# Shaping a minibinder against a Microcystis chagasin-domain protein

The starting design was an 84-residue minibinder that set its strands and neighbouring helices against the strands and loops of its target, a proteinase inhibitor I42 chagasin domain-containing protein from Microcystis. All structures and effects described here were computed, not measured by experiment.

Target sequence: MSHSFTLQNNGSSTELSMGEVFDVVLAENPTTGYRWILDVSPSQAIVLVSDEFDEFTVSGEGIGTGGQRRFLLRAGYPGAFVITLRCCREWESATPAIKTFTLTGVVS

Starting binder sequence: SVKELLRRLNELLSEYGLYFDEEFRRLRGDSGVVEIKIMKYAVQFYKDGKYVAYFSYEEIREIVDDRDPKLYKYFLSVIRRLLR

Folding the sequences together gives this model.
């Protein structure tokens, strides 16, 4: 795995080789209902390998709940792509996302 | 109270041919391997080793009490994916 993207990389761009594996790791609080929803355009450009939520086992914050979503991804088709993650409640489709993450790039 | 919630969730899942054993470790169904992971704040669902969704205990309460029709509909969509 050659790249790991976090919220600090929001709005950045990258260049990927075909078959390259990378992840996007974003903080998520399971008790709020707001969860990161992945969208890839075009849909074949980036393959979702796995999508996991991990709770912190030791609270570094000391209060409440916390964890992270890890999207493990692979470059699957040459060309330009946009990855968008929206932090929203999936069952409340009319509700605006409270946060967004965007990564753009080219698979070659 | 988490034990009570999990028992109620299991009862609800049984209406769809899914259930997890007394140790709350694994769902069973007819079409593939469906698994549950009990976390500190949530329950995660897997199909054939692949993550599908999670629900917080607060959301599970709302589901089993039928308090939120949109959340319940989403829950059913997750069930449908597990049964696929």
């Amino acid at each position: 795995m050659s790249h790991s993207f976090t919220l600090q990389n929001n709005g950045s761009s990258t260049e990927l080789s075909m078959g390259e594996v990378f992840d996007v790791v974003l903080a998520e609080n399971p008790t709020t209902g707001y969860r990161w929803i992945l969208d890839v355009s075009p849909s074949q450009a980036i393959v979702l390998v796995s999508d996991e939520f991990d709770e912190f086992t030791v609270s570094g914050e000391g209060i409440g709940t916390g964890g992270q979503r890890r999207f493990l991804l692979r470059a699957g088709y040459p060309g330009a792509f946009v990855i968008t993650l929206r932090c929203c409640r999936e069952w409340e489709s009319a509700t605006p996302a409270i946060k967004t993450f965007t990564l753009t790039g080219v698979v070659s | 109270s988490v034990k009570e919630l999990l028992r109620r969730l299991n009862e609800l899942l049984s209406e769809y041919g899914l259930y997890f054993d007394e140790e709350f470790r694994r769902l069973r169904g007819d079409s593939g391997v469906v698994e549950i992971k009990i976390m500190k704040y949530a329950v995660q669902f897997y199909k054939d080793g692949k993550y599908v969704a999670y629900f917080s205990y607060e959301e599970i309460r709302e589901i089993v009490d039928d308090r939120d029709p949109k959340l319940y509909k989403y829950f059913l969509s997750v069930i449908r994916r597990l049964l696929r």

Binder Tyr54 lay against target Glu28, Pro30, Arg35 and Phe53, hydrogen bonding to Glu28 and Arg35, while binder Glu59 formed a salt bridge with that arginine. The binder loop carrying Lys40 and Tyr41 held target Glu55 through backbone hydrogen bonds, and binder Tyr51 rested on target Asp51. Lys70, Leu71 and Tyr74, on the binder's third helix, gathered around target Trp91.

Each step made replacements in the working design, meaning the best binder up to that point.

## 1. Tyr41Glu, Ala42Leu, Tyr51Glu, Tyr54Arg

These replacements came out behind in the prediction and were dropped. The variant could not be placed reliably, so only the old contacts offered clues. Glutamates replaced tyrosines beside target Glu55 and Asp51, and an arginine replaced the tyrosine beside target Arg35. Charge repulsion and lost aromatic packing were both plausible causes.

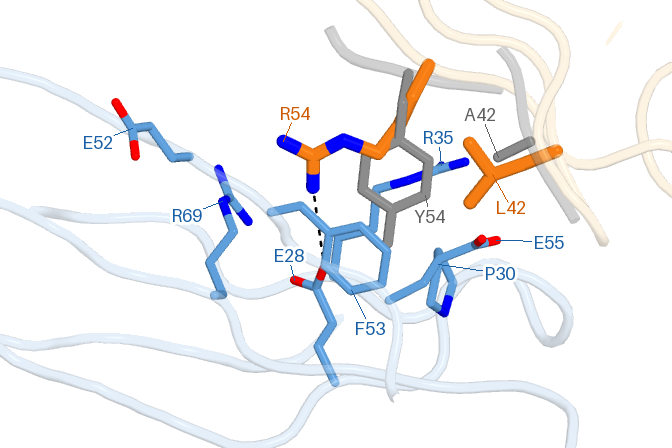
Tyr54Arg and Ala42Leu near target Glu28, Arg35, Phe53 and Glu55, with old side chains gray, new ones orange and target residues blue. Here and below, any dashes link polar atoms that lie close in one sampled model; a bond that most other predictions lack is treated as absent in the text.

## 2. Tyr16His, Lys40Pro, Lys70Asp

By the model, this variant was less likely to bind, and its position was uncertain. Proline lacks a backbone amide hydrogen and restricts a loop's shape, which may have disturbed the bond from binder Lys40 to target Glu55. Aspartate offered less hydrocarbon than binder Lys70 had laid against target Trp91. Binder Tyr16 had made no lasting contact.

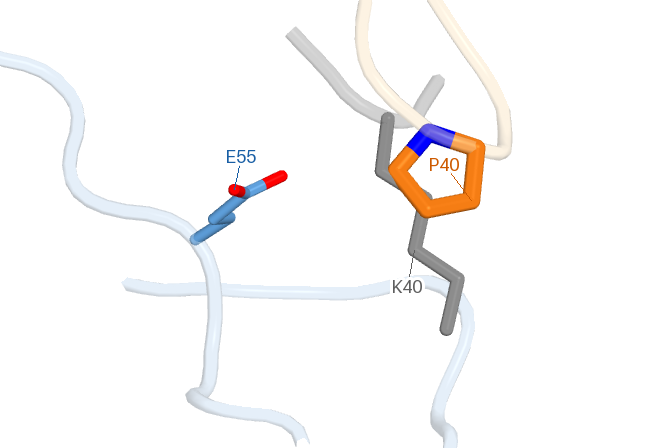
Lys40Pro beside target Glu55.

## 3. Tyr51Trp

This replacement was predicted to be harmless, with no clear benefit. On the binder's fifth strand, tyrosine had touched target Asp51, whereas the larger indole also reached target Glu52, Phe53 and Arg69. Broader contact did not by itself make a better design, and the starting sequence stayed.

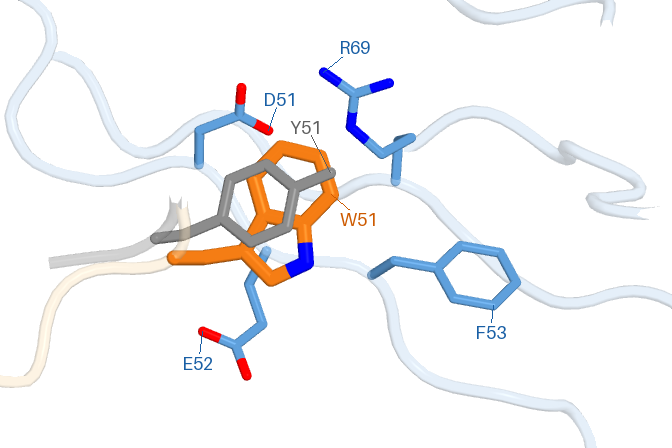
Tyr51Trp with target Asp51, Glu52, Phe53 and Arg69.

## 4. Val33Arg, Met39Leu, Tyr51Phe, Ser56Thr

The modelled interface deteriorated sharply, leaving no dependable arrangement to inspect. In the binder, Met39 had leaned on target Glu55 and Tyr51 on target Asp51, while Ser56 had only grazed the target and Val33 had no regular contact. The replacements at contact positions were chemically mild, and the contacts did not explain so large a loss.

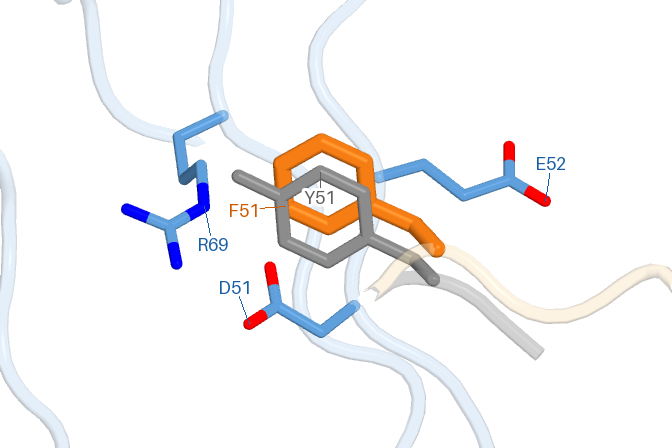
Tyr51Phe near target Asp51, Glu52 and Arg69.

## 5. Ala42Leu, Tyr51Phe, Ser56Asp, Glu59Asp

This set fell far behind in the prediction, with no trustworthy placement. Binder Glu59 had paired with target Arg35 and touched target Trp91. Aspartate kept the charge but may have been too short to do either. Tyr51Phe also appeared in step 4, although neither step separated its effect from the others.

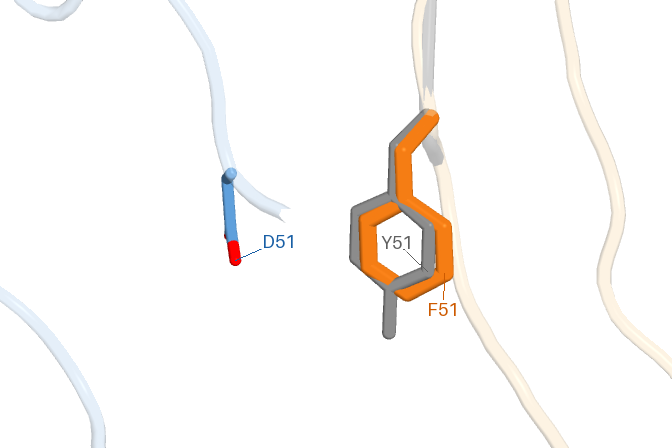
Tyr51Phe beside target Asp51, with the variant overlaid on the earlier design's pose.

## 6. Leu9Ala, Met39Leu, Gln44Phe, Tyr51Trp

This set came out ahead in the prediction and became the working design. On the binder's fourth strand, Phe44 traded glutamine's hydrogen bond to the backbone of target Phe53 for packing against that residue. Binder Trp51 again spanned target Asp51, Glu52, Phe53 and Arg69. Binder Leu39 only brushed target Glu55, and binder Ala9 made no lasting contact.

The binder loop lost its backbone hydrogen bonds to target Glu55, but its Tyr41 gained a side-chain bond there. Binder Tyr54 lost its side-chain bond to target Arg35. Aromatic packing around target Phe53 may have outweighed these losses, though no single replacement could take the credit.

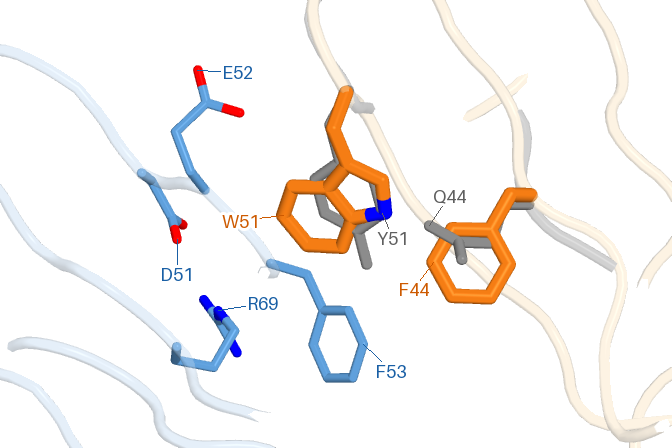
Tyr51Trp and Gln44Phe with target Asp51, Glu52, Phe53 and Arg69, the old binder overlaid on the new pose.

## 7. Val52Ala, Leu71Phe

The modelled interface improved, and both replacements were carried forward. Binder Phe71 lay against target Trp91 as leucine had, while binder Glu59 and Lys70 ceased to pack on that ring. Binder position 52 had no stable contact before or after. The contacts gave no clear reason for the gain.

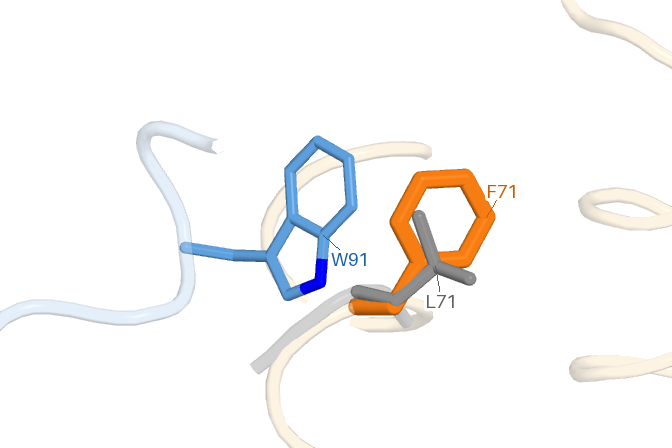
Leu71Phe beside target Trp91.

## 8. Trp51Arg, Tyr54Asp, Ser56Phe, Lys70Phe

Together these were predicted to be very harmful, and the model found no convincing complex. Binder Trp51 and Tyr54 had both covered target Phe53. Exchanging them for charged side chains probably stripped away that packing, and the new aspartate may have repelled target Glu28. The phenylalanines added bulk where the binder had made only glancing contact.

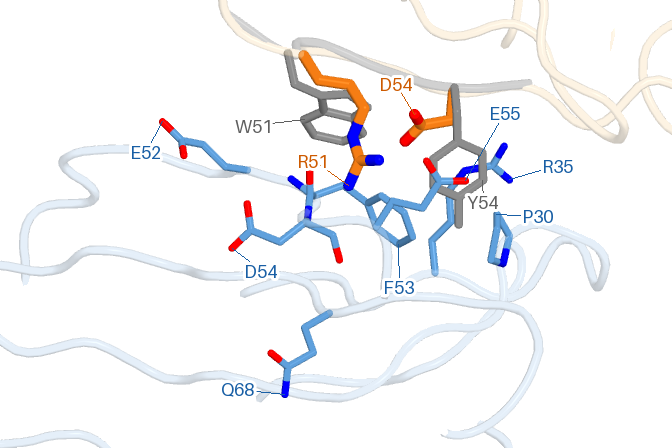
Tyr54Asp and Trp51Arg near target Pro30, Arg35, Glu52 and Phe53, with the variant overlaid on the earlier design's pose.

## 9. Tyr41Gln, Tyr54Met, Phe55Tyr, Glu59Arg

The model made this variant much less likely to bind and could not position it reliably. Glu59Arg reversed the charge facing target Arg35, presumably turning attraction into repulsion. Methionine lacked the hydroxyl that binder Tyr54 had offered target Glu28, and glutamine lacked the ring that binder Tyr41 had set against target Pro30 and Thr31. Binder Phe55 had scarcely reached the target.

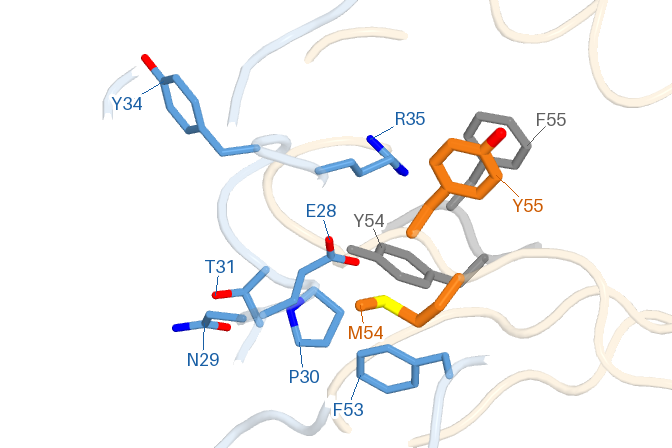
Tyr54Met and Phe55Tyr near target Glu28, Pro30, Arg35 and Phe53, with the variant overlaid on the earlier design's pose.

## 10. Tyr41Lys, Asp68Tyr

The pair came out far behind in the prediction, without a settled binding position. On charge alone it looked attractive, bringing a lysine toward target Glu55 and removing an aspartate near target Glu92. However, binder Tyr41 had combined ring packing with a hydrogen bond, which may have mattered more. The bulky new tyrosine could also have contributed.

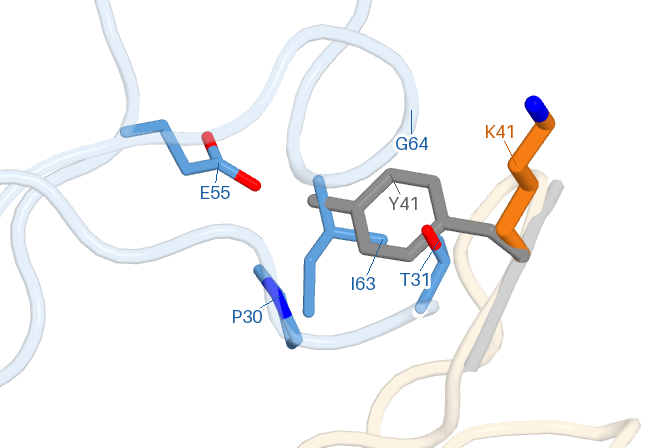
Tyr41Lys near target Pro30, Thr31 and Glu55.

## 11. Tyr41Arg, Trp51Met

With these replacements the modelled interface deteriorated greatly, and the new contacts could not be trusted. Flexible side chains took the place of rings that had rested on target Pro30 and Thr31 and along target Asp51 to Phe53. Losing those flat surfaces was a likely cause, despite the positive charge offered to target Glu55.

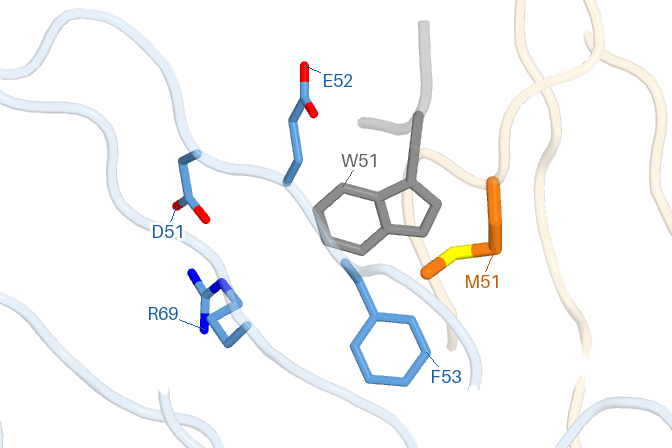
Trp51Met with target Asp51, Glu52, Phe53 and Arg69.

## 12. Ser56Phe, Glu59Ser, Phe71Met

This combination was predicted to be strongly harmful and yielded no credible placement. Serine could not reproduce the salt bridge from binder Glu59 to target Arg35. Phenylalanine at binder position 56 may have crowded target Pro30, and methionine changed the surface offered to target Trp91. Their separate effects remained unknown.

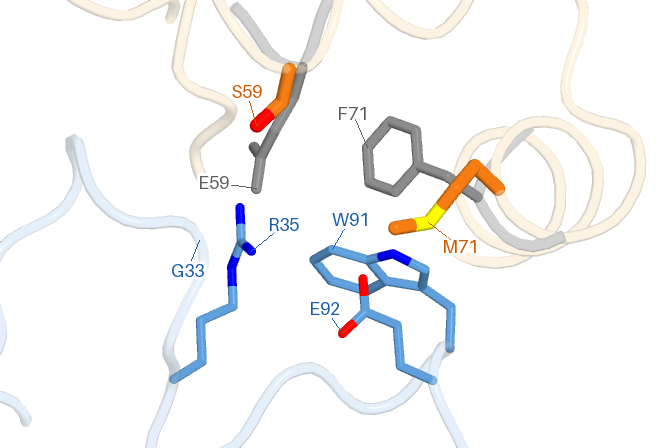
Glu59Ser and Phe71Met near target Arg35, Trp91 and Glu92, with the variant overlaid on the earlier design's pose.

## 13. Phe71Leu

Restoring leucine was predicted to be helpful, and it entered the working design. It still lay against target Trp91, and binder Tyr74 regained a hydrogen bond to target Glu90, although binder Tyr41 lost its packing on target Thr31. The smaller side chain may have let the helix settle better.

The working design now differed from that of step 6 only by Val52Ala. That replacement therefore appeared responsible for the gain in step 7, despite having no steady contact with the target.

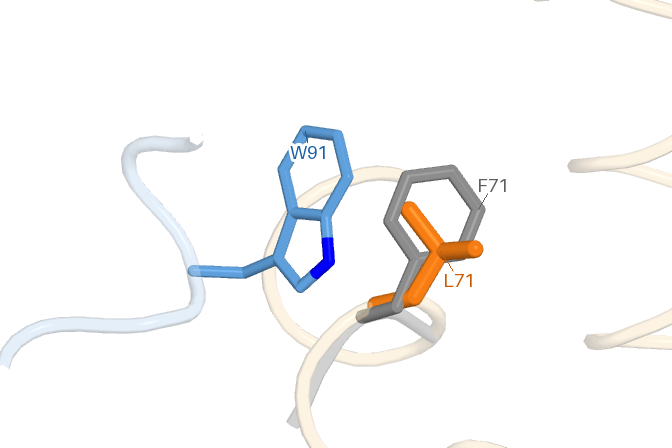
Phe71Leu beside target Trp91.

## 14. Tyr41His, Phe44His, Trp51Val

Binding became much less likely, by the model, and no reliable complex emerged. Binder Tyr41 had touched target Pro30, Glu55 and Thr65, while binder Phe44 and Trp51 shared target Phe53. The smaller, more polar histidines and the short valine probably covered these surfaces poorly.

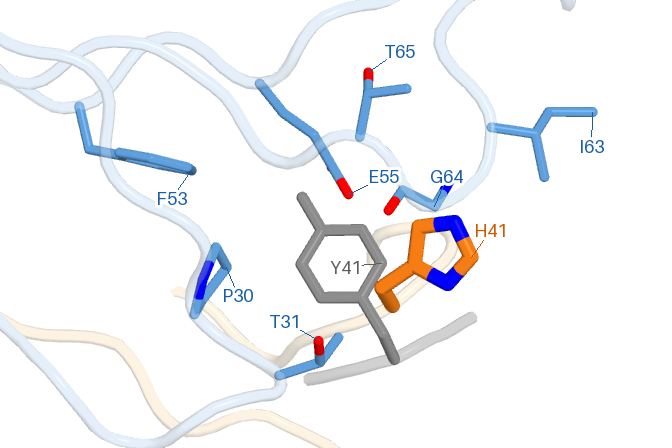
Tyr41His near target Pro30, Thr31, Glu55 and Thr65.

## 15. Phe20Ile, Phe24Arg, Leu82Ile

The prediction put this variant ahead, and all three replacements were kept. They sat in the binder's first strand, a loop and the third helix, with no persistent target contact before or after. An indirect effect on the fold was possible, but the contacts did not explain the result.

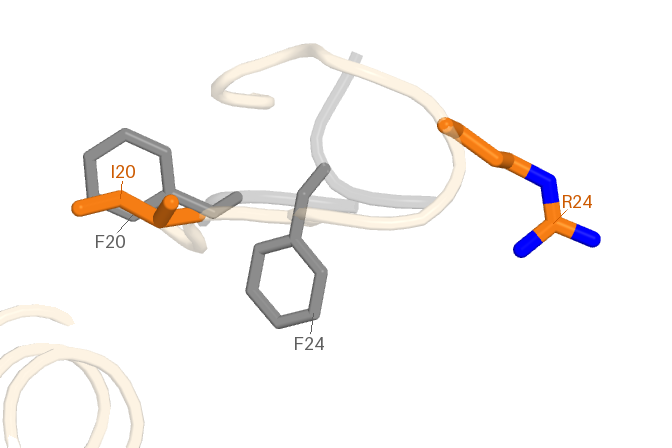
Phe20Ile and Phe24Arg, with no target residue near enough to be drawn.

## 16. Glu35Ser, Trp51Tyr

The prediction put this pair far behind, so the working design stood. Binder Tyr51 reached target Asp51 and Glu52 but not Phe53 or Arg69, which tryptophan had covered. Binder Tyr54 also lost its packing on target Phe53. This suggested that the larger ring mattered more here than in step 3, perhaps because binder Phe44 was now present. Binder position 35 had no stable contact, but an indirect effect of its replacement could not be excluded.

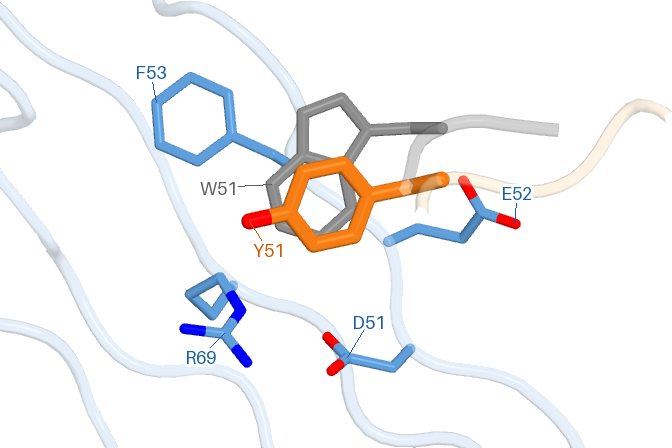
Trp51Tyr with target Asp51, Glu52, Phe53 and Arg69.

## What this target wants from a binder

The best design came from step 15 and finished far ahead of the start in the prediction, with a confidently modelled interface. It carried Leu9Ala, Phe20Ile, Phe24Arg, Met39Leu, Gln44Phe, Tyr51Trp, Val52Ala and Leu82Ile.

Final binder sequence: SVKELLRRANELLSEYGLYIDEERRRLRGDSGVVEIKILKYAVFFYKDGKWAAYFSYEEIREIVDDRDPKLYKYFLSVIRRILR

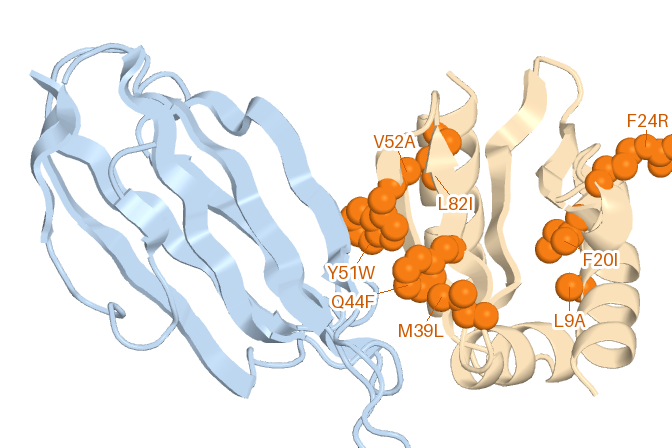
The whole final complex, with the target pale blue, the binder pale orange and side chains that differ from the start as orange spheres.

Although the target site was rich in acidic residues, the predictions favored a largely aromatic binder face. Binder Phe44, Trp51 and Tyr54 shared target Phe53, with the tyrosine also hydrogen bonding to target Glu28 and Arg35. Binder Tyr41 supplied a ring for target Pro30, Thr31 and Thr65 and a hydrogen bond for target Glu55. Binder Glu59 gave target Arg35 a long acidic partner. Around target Trp91, the favored binder kept Lys70 and Tyr74, with leucine preferred to phenylalanine at position 71.

The predictions disfavored variants that put charged or smaller side chains at binder positions 41, 51 or 54, enlarged Ser56, or shortened, neutralized or reversed the charge of Glu59. Those replacements were always made alongside others, so they marked patterns to avoid, with the cost of each one unresolved.